A phenylalanine in one of the target's loops, just after a tyrosine and a proline, sat beside a patch of leucines and isoleucines from neighbouring helices. The site belonged to a bacterial DUF1788 domain-containing protein, and the starting design was a 91-residue minibinder.

Target: MSRPDINPRARDLTWTLKALEQDLIDENGPRISTMRNYRFAIAVYDPAEEFDLRKGLSALSGRLTREGWVVHTISLHRVLLERLRRDLGEKNIERIIAREKRLAARPGGVERAASYLNEKITLLVEGPDGIAADVAGEIDTLIEENAERADRIVVFIARTGALYPFMRTSALLKHIDGRTHNLPVVLFYPGSRDGERGLSFMKVLPAFGDYRPQIYTPDSLKI

Starting binder: MLIKYLALLAIDILFDLIDEESNDDDDPIDELYQLYEELQYYVYKLAESDDDDAEEDKEKIKEAAEKLREIVKKYYPEYKDELKEILELFE

Every structure and binding outcome here came from prediction, and none was measured.

The binder's first helix laid L2, Y5, L6 and L9 against that phenylalanine, F166, and its surroundings, while D12 and D16 paired with target arginines. Its second helix reached target F51 through Y33 and E37, and target Y164 through Y44 and E48. Each design was built on the baseline, the best design up to that point, and every edit was to the binder.

## Design 1: L9→F

The L9→F mutant was classed as reducing predicted affinity. In the first helix, L9 had rested against target H77, L80 and A162. Phenylalanine gave no reliable placement of the binder, so its contacts could not be read, but a rigid ring may have been too bulky there. L9 stayed.

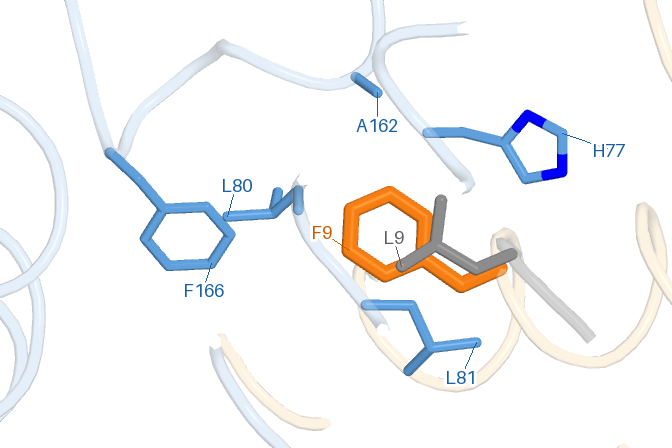
L9→F near target H77, L80 and A162, with the old side chain gray, the new one orange and target residues blue. These views use one predicted model apiece and draw its polar contacts as dashes; the text follows the consensus of the predictions, so the two can differ.

## Design 2: L2→Y + D12→L + D19→Y

If tested, L2→Y + D12→L + D19→Y was expected to come out about level with the baseline. The binder shifted, and position 2 left target I96, I97, L117, I121 and F166 for A114. L12 kept target H77 but lacked the aspartate's salt bridges to R54 and R159, while Y19 only grazed R78. New packing by binder L6 on target L117 and binder L9 on target L84 may have compensated. None of the edits was kept.

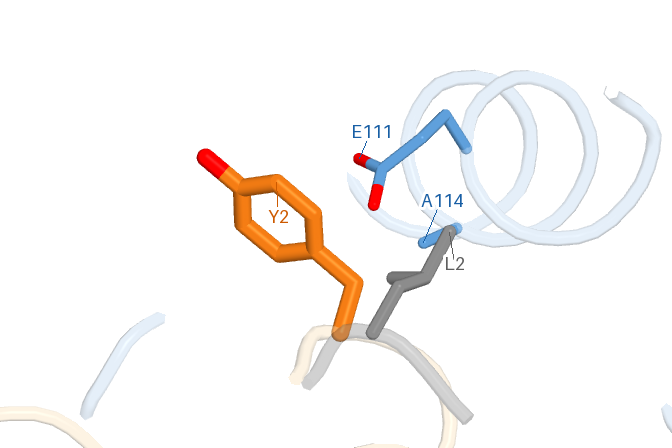
L2→Y near target E111 and A114, with the old binder laid onto the new pose.

## Design 3: E37→D + D51→E

With E37→D + D51→E, the binder ended up binding worse in the prediction. E37, in the second helix, had lain against target A48 and F51, whereas binder D51 sat in a loop without a lasting contact. No dependable pose emerged. Aspartate's shorter reach might have cost packing, but the two edits could not be separated, and both were dropped.

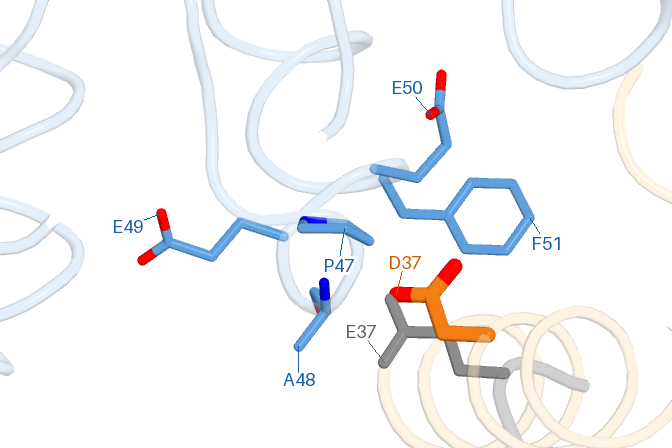
E37→D beside target P47, A48 and F51.

## Design 4: Y5→E

Against the baseline, Y5→E likely lost on predicted binding. The tyrosine ring had covered target P165 and F166, and with glutamate the binder's position became uncertain. A charged side chain was probably a poor substitute against proline and phenylalanine rings. Y5 was retained.

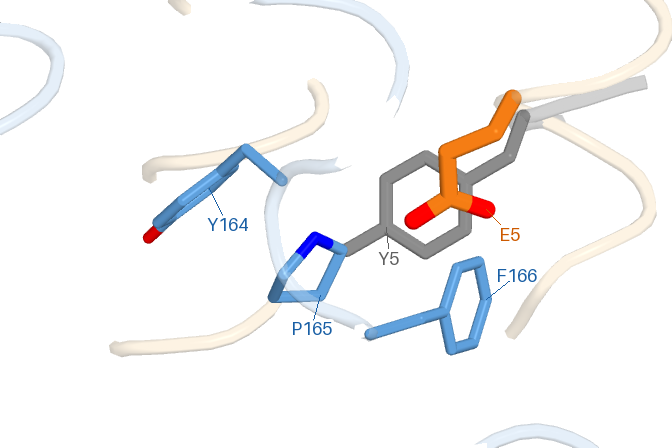
Y5→E by target Y164, P165 and F166, with the variant laid onto the earlier design's pose.

## Design 5: L6→V

L6→V was a probable impairment of modelled binding. L6 had reached from the first helix to target I97, and the variant could not be placed with confidence. Valine is shorter and less favourable in helices, either of which could have mattered. The edit was discarded.

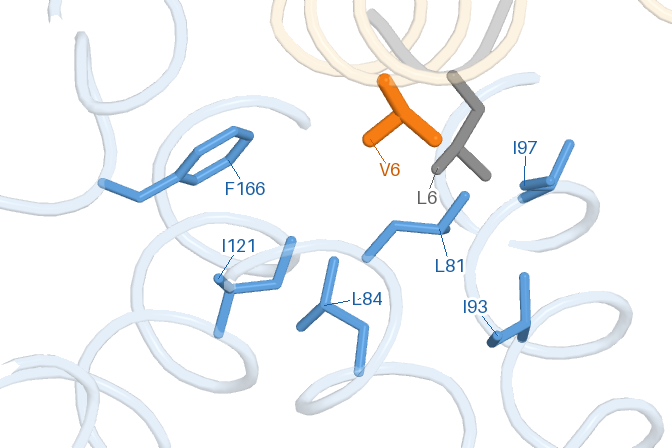
L6→V among target L84, I93, I97, I121 and F166.

## Design 6: Y36→I + D51→S

With Y36→I + D51→S made, the binder was expected to bind worse. Neither Y36, in the second helix, nor the binder's loop residue D51 had touched the target consistently, and the variant had no trustworthy pose. The contacts did not explain the loss, and the baseline stood.

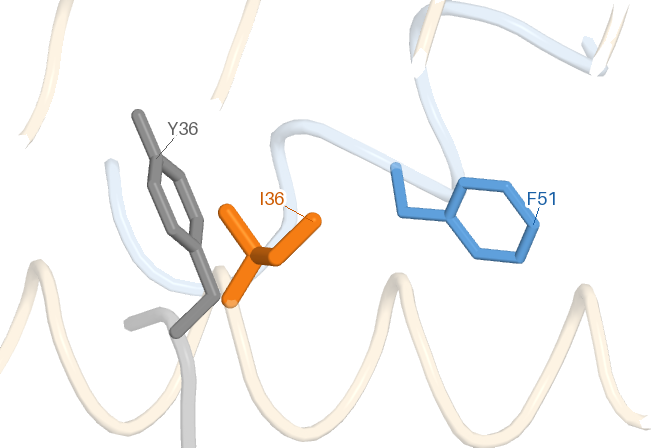
Y36→I with target F51.

## Design 7: E37→F + D50→S

The E37→F + D50→S mutant was classed as enhancing predicted affinity. Where glutamate had met target A48 and F51, phenylalanine settled against P47 and A48, a nonpolar surface suited to a ring. Binder position 50, in a loop, had no stable contact before or after. That made F37 the likelier cause, though it was not tested alone here. Both edits entered the baseline.

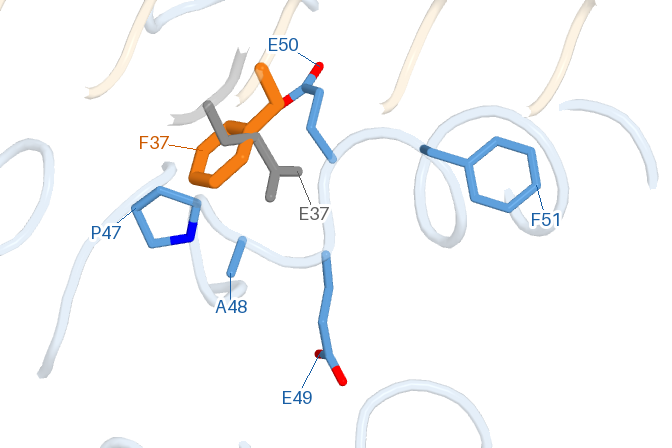
E37→F against target P47, A48 and F51.

## Design 8: L9→W

L9→W was expected to finish behind the baseline in a test. Tryptophan kept the leucine's contacts with target H77, L80 and A162 and added L84 and F166, but binder D16 lost a hydrogen bond to target H77. Together with the phenylalanine result, this suggested that large rings fitted position 9 poorly, even when they touched more of the target. Leucine remained.

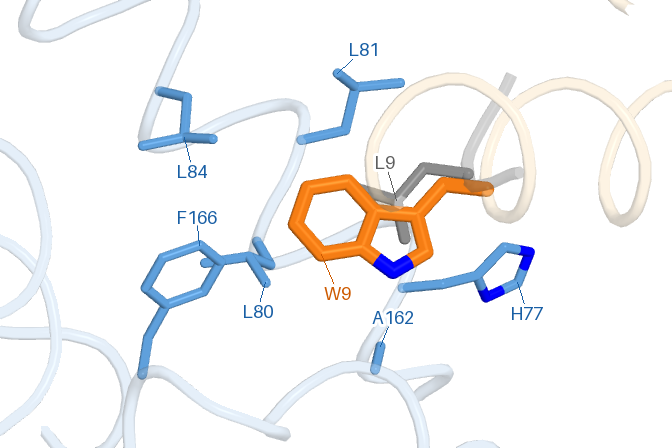
L9→W among target H77, L80, L84, A162 and F166.

## Design 9: Y33→F

As for Y33→F, computed binding ended up about as good as before. Both rings lay against target F51 and R54 from the second helix, so the tyrosine hydroxyl appeared to contribute little. The baseline kept Y33.

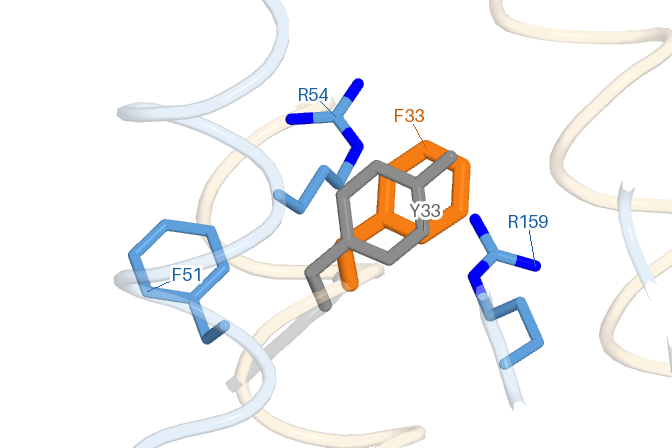
Y33→F next to target F51 and R54.

## Design 10: D12→E

Against the baseline, D12→E likely won on predicted binding, and by a wide margin. Aspartate had formed salt bridges with target R54 and R159 and touched H77. Glutamate gave up R54, kept H77, and packed along R159 as well as pairing with its charge. Elsewhere, binder L9 gained target F166, binder D16 gained target R78, and binder D30 gained target K55. The extra methylene may have let the salt bridge form with the whole binder better seated. E12 was carried forward.

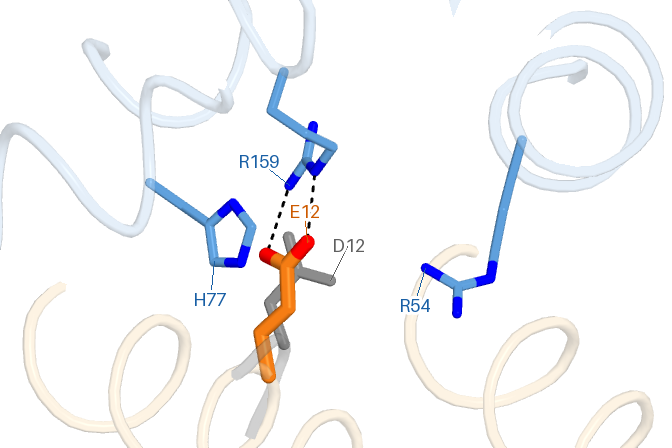
D12→E with target R54, H77 and R159.

## Design 11: F37→Q

F37→Q was a probable impairment of computed binding, and a large one. In the current baseline, the ring lay against target E50, F51, R54 and R159. Glutamine instead touched target A48 and hydrogen-bonded to the backbone of A48 and F51, while binder Q40 lost its hydrogen bond to target R159. The new polar bonds apparently could not replace broad ring packing, so F37 stayed.

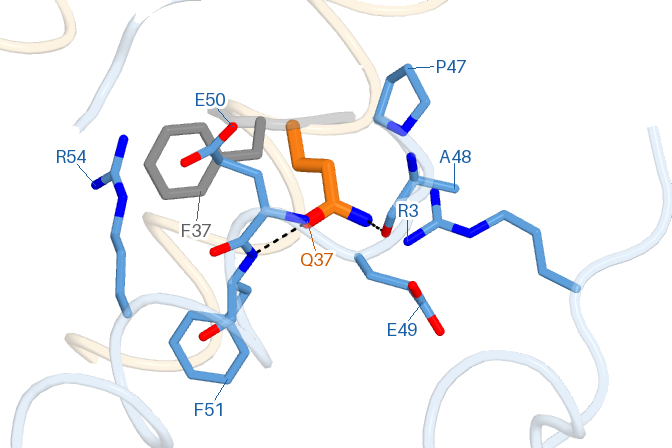
F37→Q near target A48, E50, F51 and R54.

## Design 12: Y5→R

Once Y5→R was made, the binder was predicted to bind worse. Arginine still reached target P165 and F166 but lost Y164, which the tyrosine had also covered. Binder L6 slipped off target I97 and F166, and binder L9 also left F166. Since either charge had fared poorly at position 5, the loop seemed to prefer an uncharged ring. The edit was dropped.

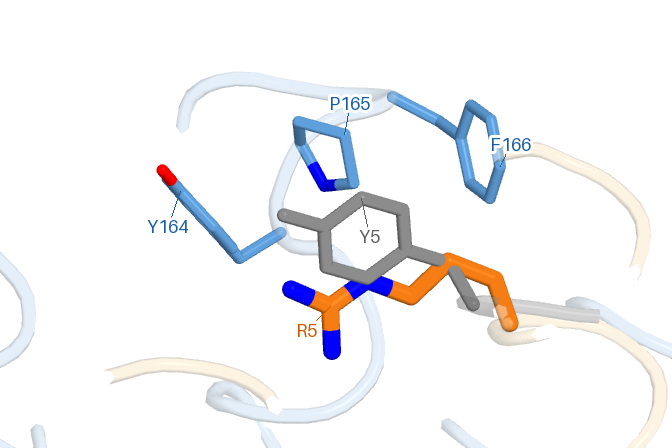
Y5→R against target Y164, P165 and F166.

## Design 13: L2→P + E12→T + Y36→I

The L2→P + E12→T + Y36→I mutant was classed as greatly reducing predicted affinity. The binder moved, and position 2 traded its pocket around target I97, L117, I121 and F166 for V110. T12 touched target H77 and L81 but made no salt bridge to R159, and I36 lost the tyrosine's faint contact with that arginine. A new salt bridge from binder D16 to target R85 evidently did not compensate. No single edit could be blamed, and none was kept.

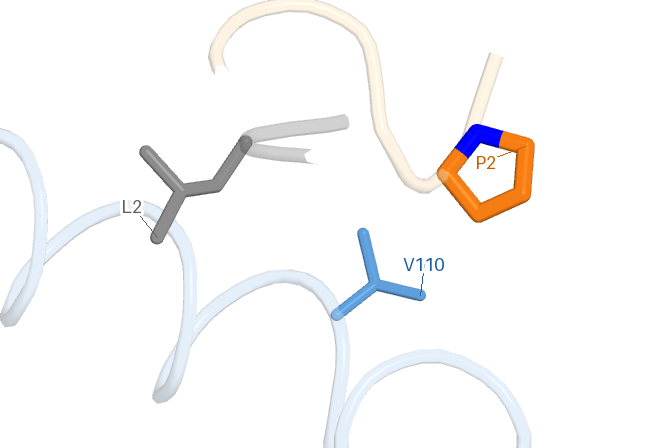
L2→P by target V110, with the old binder laid onto the new pose.

## Design 14: E12→T + F37→E

If tested, E12→T + F37→E was expected to fall far behind the baseline. T12 retained target H77 but lost R159. E37 merely skimmed the target from P47 to F51, bringing a negative charge near E49 and E50. Binder L6 and L9 also lost target F166. Both edits removed contacts with target R159, though their shares of the loss were unknown. The baseline was unchanged.

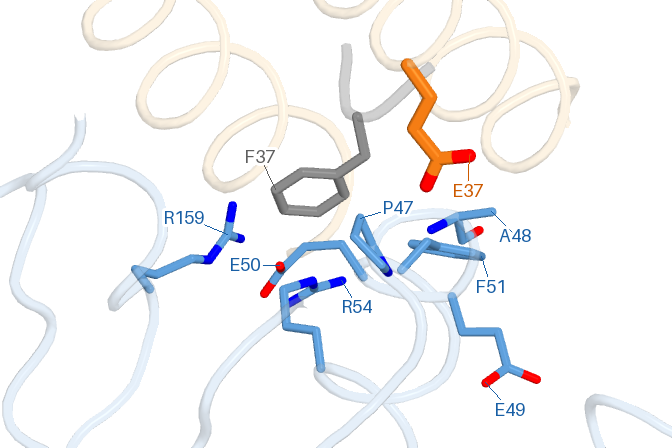
F37→E near target E49, E50, F51 and R159.

## Design 15: L6→F + Y44→K + E48→K

With L6→F + Y44→K + E48→K, the binder ended up with better predicted binding. F6 kept the leucine's target I97 and F166 and extended to L84, I93 and I121. In the second helix, K44 kept the hydrogen bond to the target's G161 backbone and the packing on Y164, added a bond to the Y164 backbone, and lost M202. K48 stayed on target V204 without the glutamate's hydrogen bond to Y164, and binder Q40 lost its bond to target R159.

Fuller filling of the hydrophobic pocket was a plausible cause and agreed with the valine result, but no edit was isolated. All three joined the baseline.

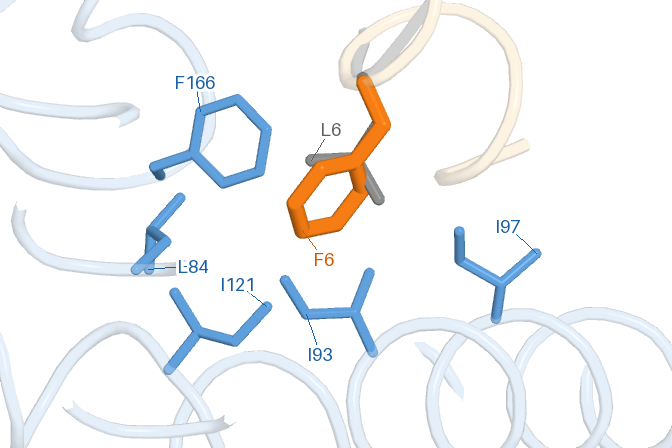
L6→F among target L84, I93, I97, I121 and F166.

## Design 16: Q40→E

Against the baseline, Q40→E likely lost heavily on modelled binding. Q40, in the second helix, had only brushed target R159, and glutamate formed a salt bridge with it. Yet far along the interface, binder L2 lost target E100, I121 and F166. A second acid on the arginine already paired with binder E12 may have pulled the binder out of register. Q40 was retained.

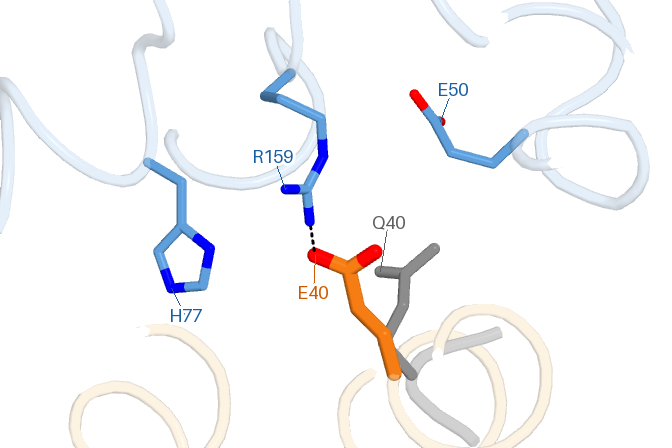
Q40→E with target E50, H77 and R159.

## Design 17: L2→E + D30→N

L2→E + D30→N was a probable severe impairment of predicted binding. The pose changed, with E2 lying on target A114 outside the leucine's pocket, and binder F6 leaving target L84 and I93 while gaining L117. N30, in the second helix, kept target F51 but lost the aspartate's salt bridge to K55. The cost of burying a charge could explain the move at position 2, though either edit might have weakened the prediction. Both were discarded.

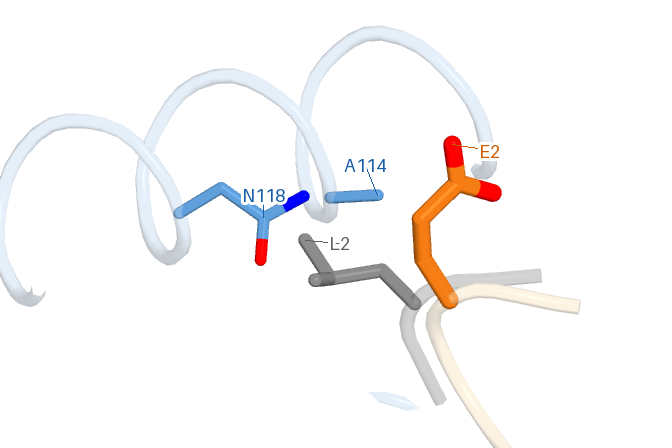
L2→E near target A114 and N118, with the old binder laid onto the new pose.

## Design 18: L2→F + I13→T + D19→Q

With L2→F + I13→T + D19→Q made, the binder was expected to bind the target worse. F2 stayed in the pocket, kept the backbone hydrogen bond to target E100 and added I93 and I96. Binder F6, however, lost target I97, I121 and F166, as though the rings competed for room. Further along the first helix, T13 exchanged target H77 and R78 for L81, and Q19 made a hydrogen bond to target R54 in place of a salt bridge. Any of these could have contributed, and none was adopted.

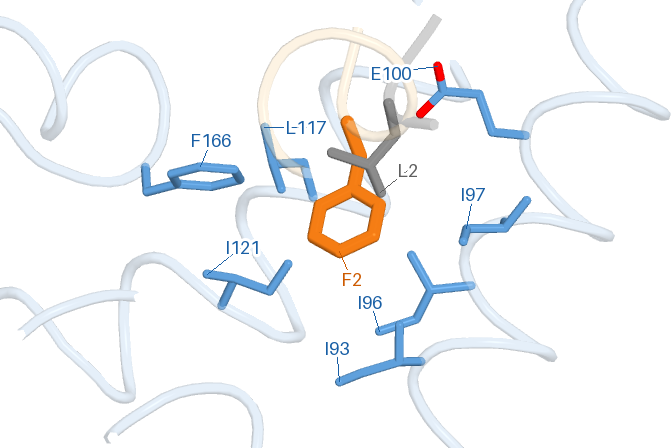
L2→F among target I93, I96, I97, L117, I121 and F166.

## The best design and what the target favored

Design 15 was the best overall, carrying L6→F + D12→E + E37→F + Y44→K + E48→K + D50→S. Its predicted binding was far better than the starting design's, and its interface was modelled with confidence.

Final binder: MLIKYFALLAIEILFDLIDEESNDDDDPIDELYQLYFELQYYVKKLAKSSDDDAEEDKEKIKEAAEKLREIVKKYYPEYKDELKEILELFE

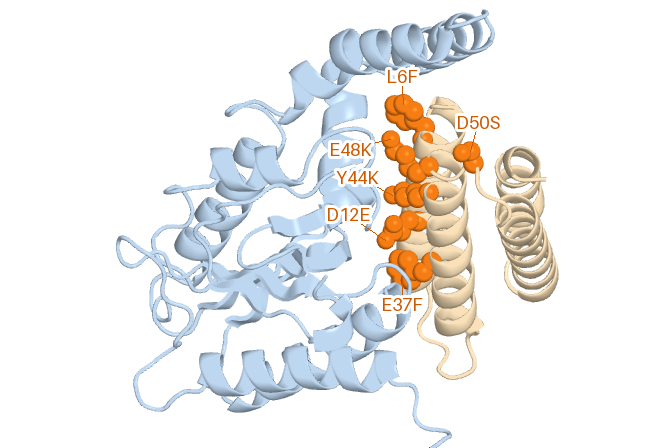
The final complex, with the target pale blue, the binder pale orange and side chains that differ from the start shown as orange spheres.

The predictions favored a closely fitted hydrophobic face around target F166: leucine at binder position 2, an uncharged ring at 5, a large nonpolar side chain at 6, and leucine at 9. They disfavored charges at 5, valine at 6 and large rings at 9. Tyrosine, proline and glutamate at 2 each accompanied a shifted pose, always alongside other edits, and only the tyrosine design held level.

Around target R159 and F51, the predictions favored glutamate at binder position 12 and phenylalanine at 37, the positions with the clearest single-edit support, while tyrosine or phenylalanine served at 33. Polar replacements at 37 and an added acid at 40 were best avoided. The best design also had binder D19 and D30 paired with target R54 and K55, and lysines at 44 and 48 against target Y164 and V204, but their individual value was untested. An extra contact or salt bridge was not enough when the rest of the modelled interface loosened.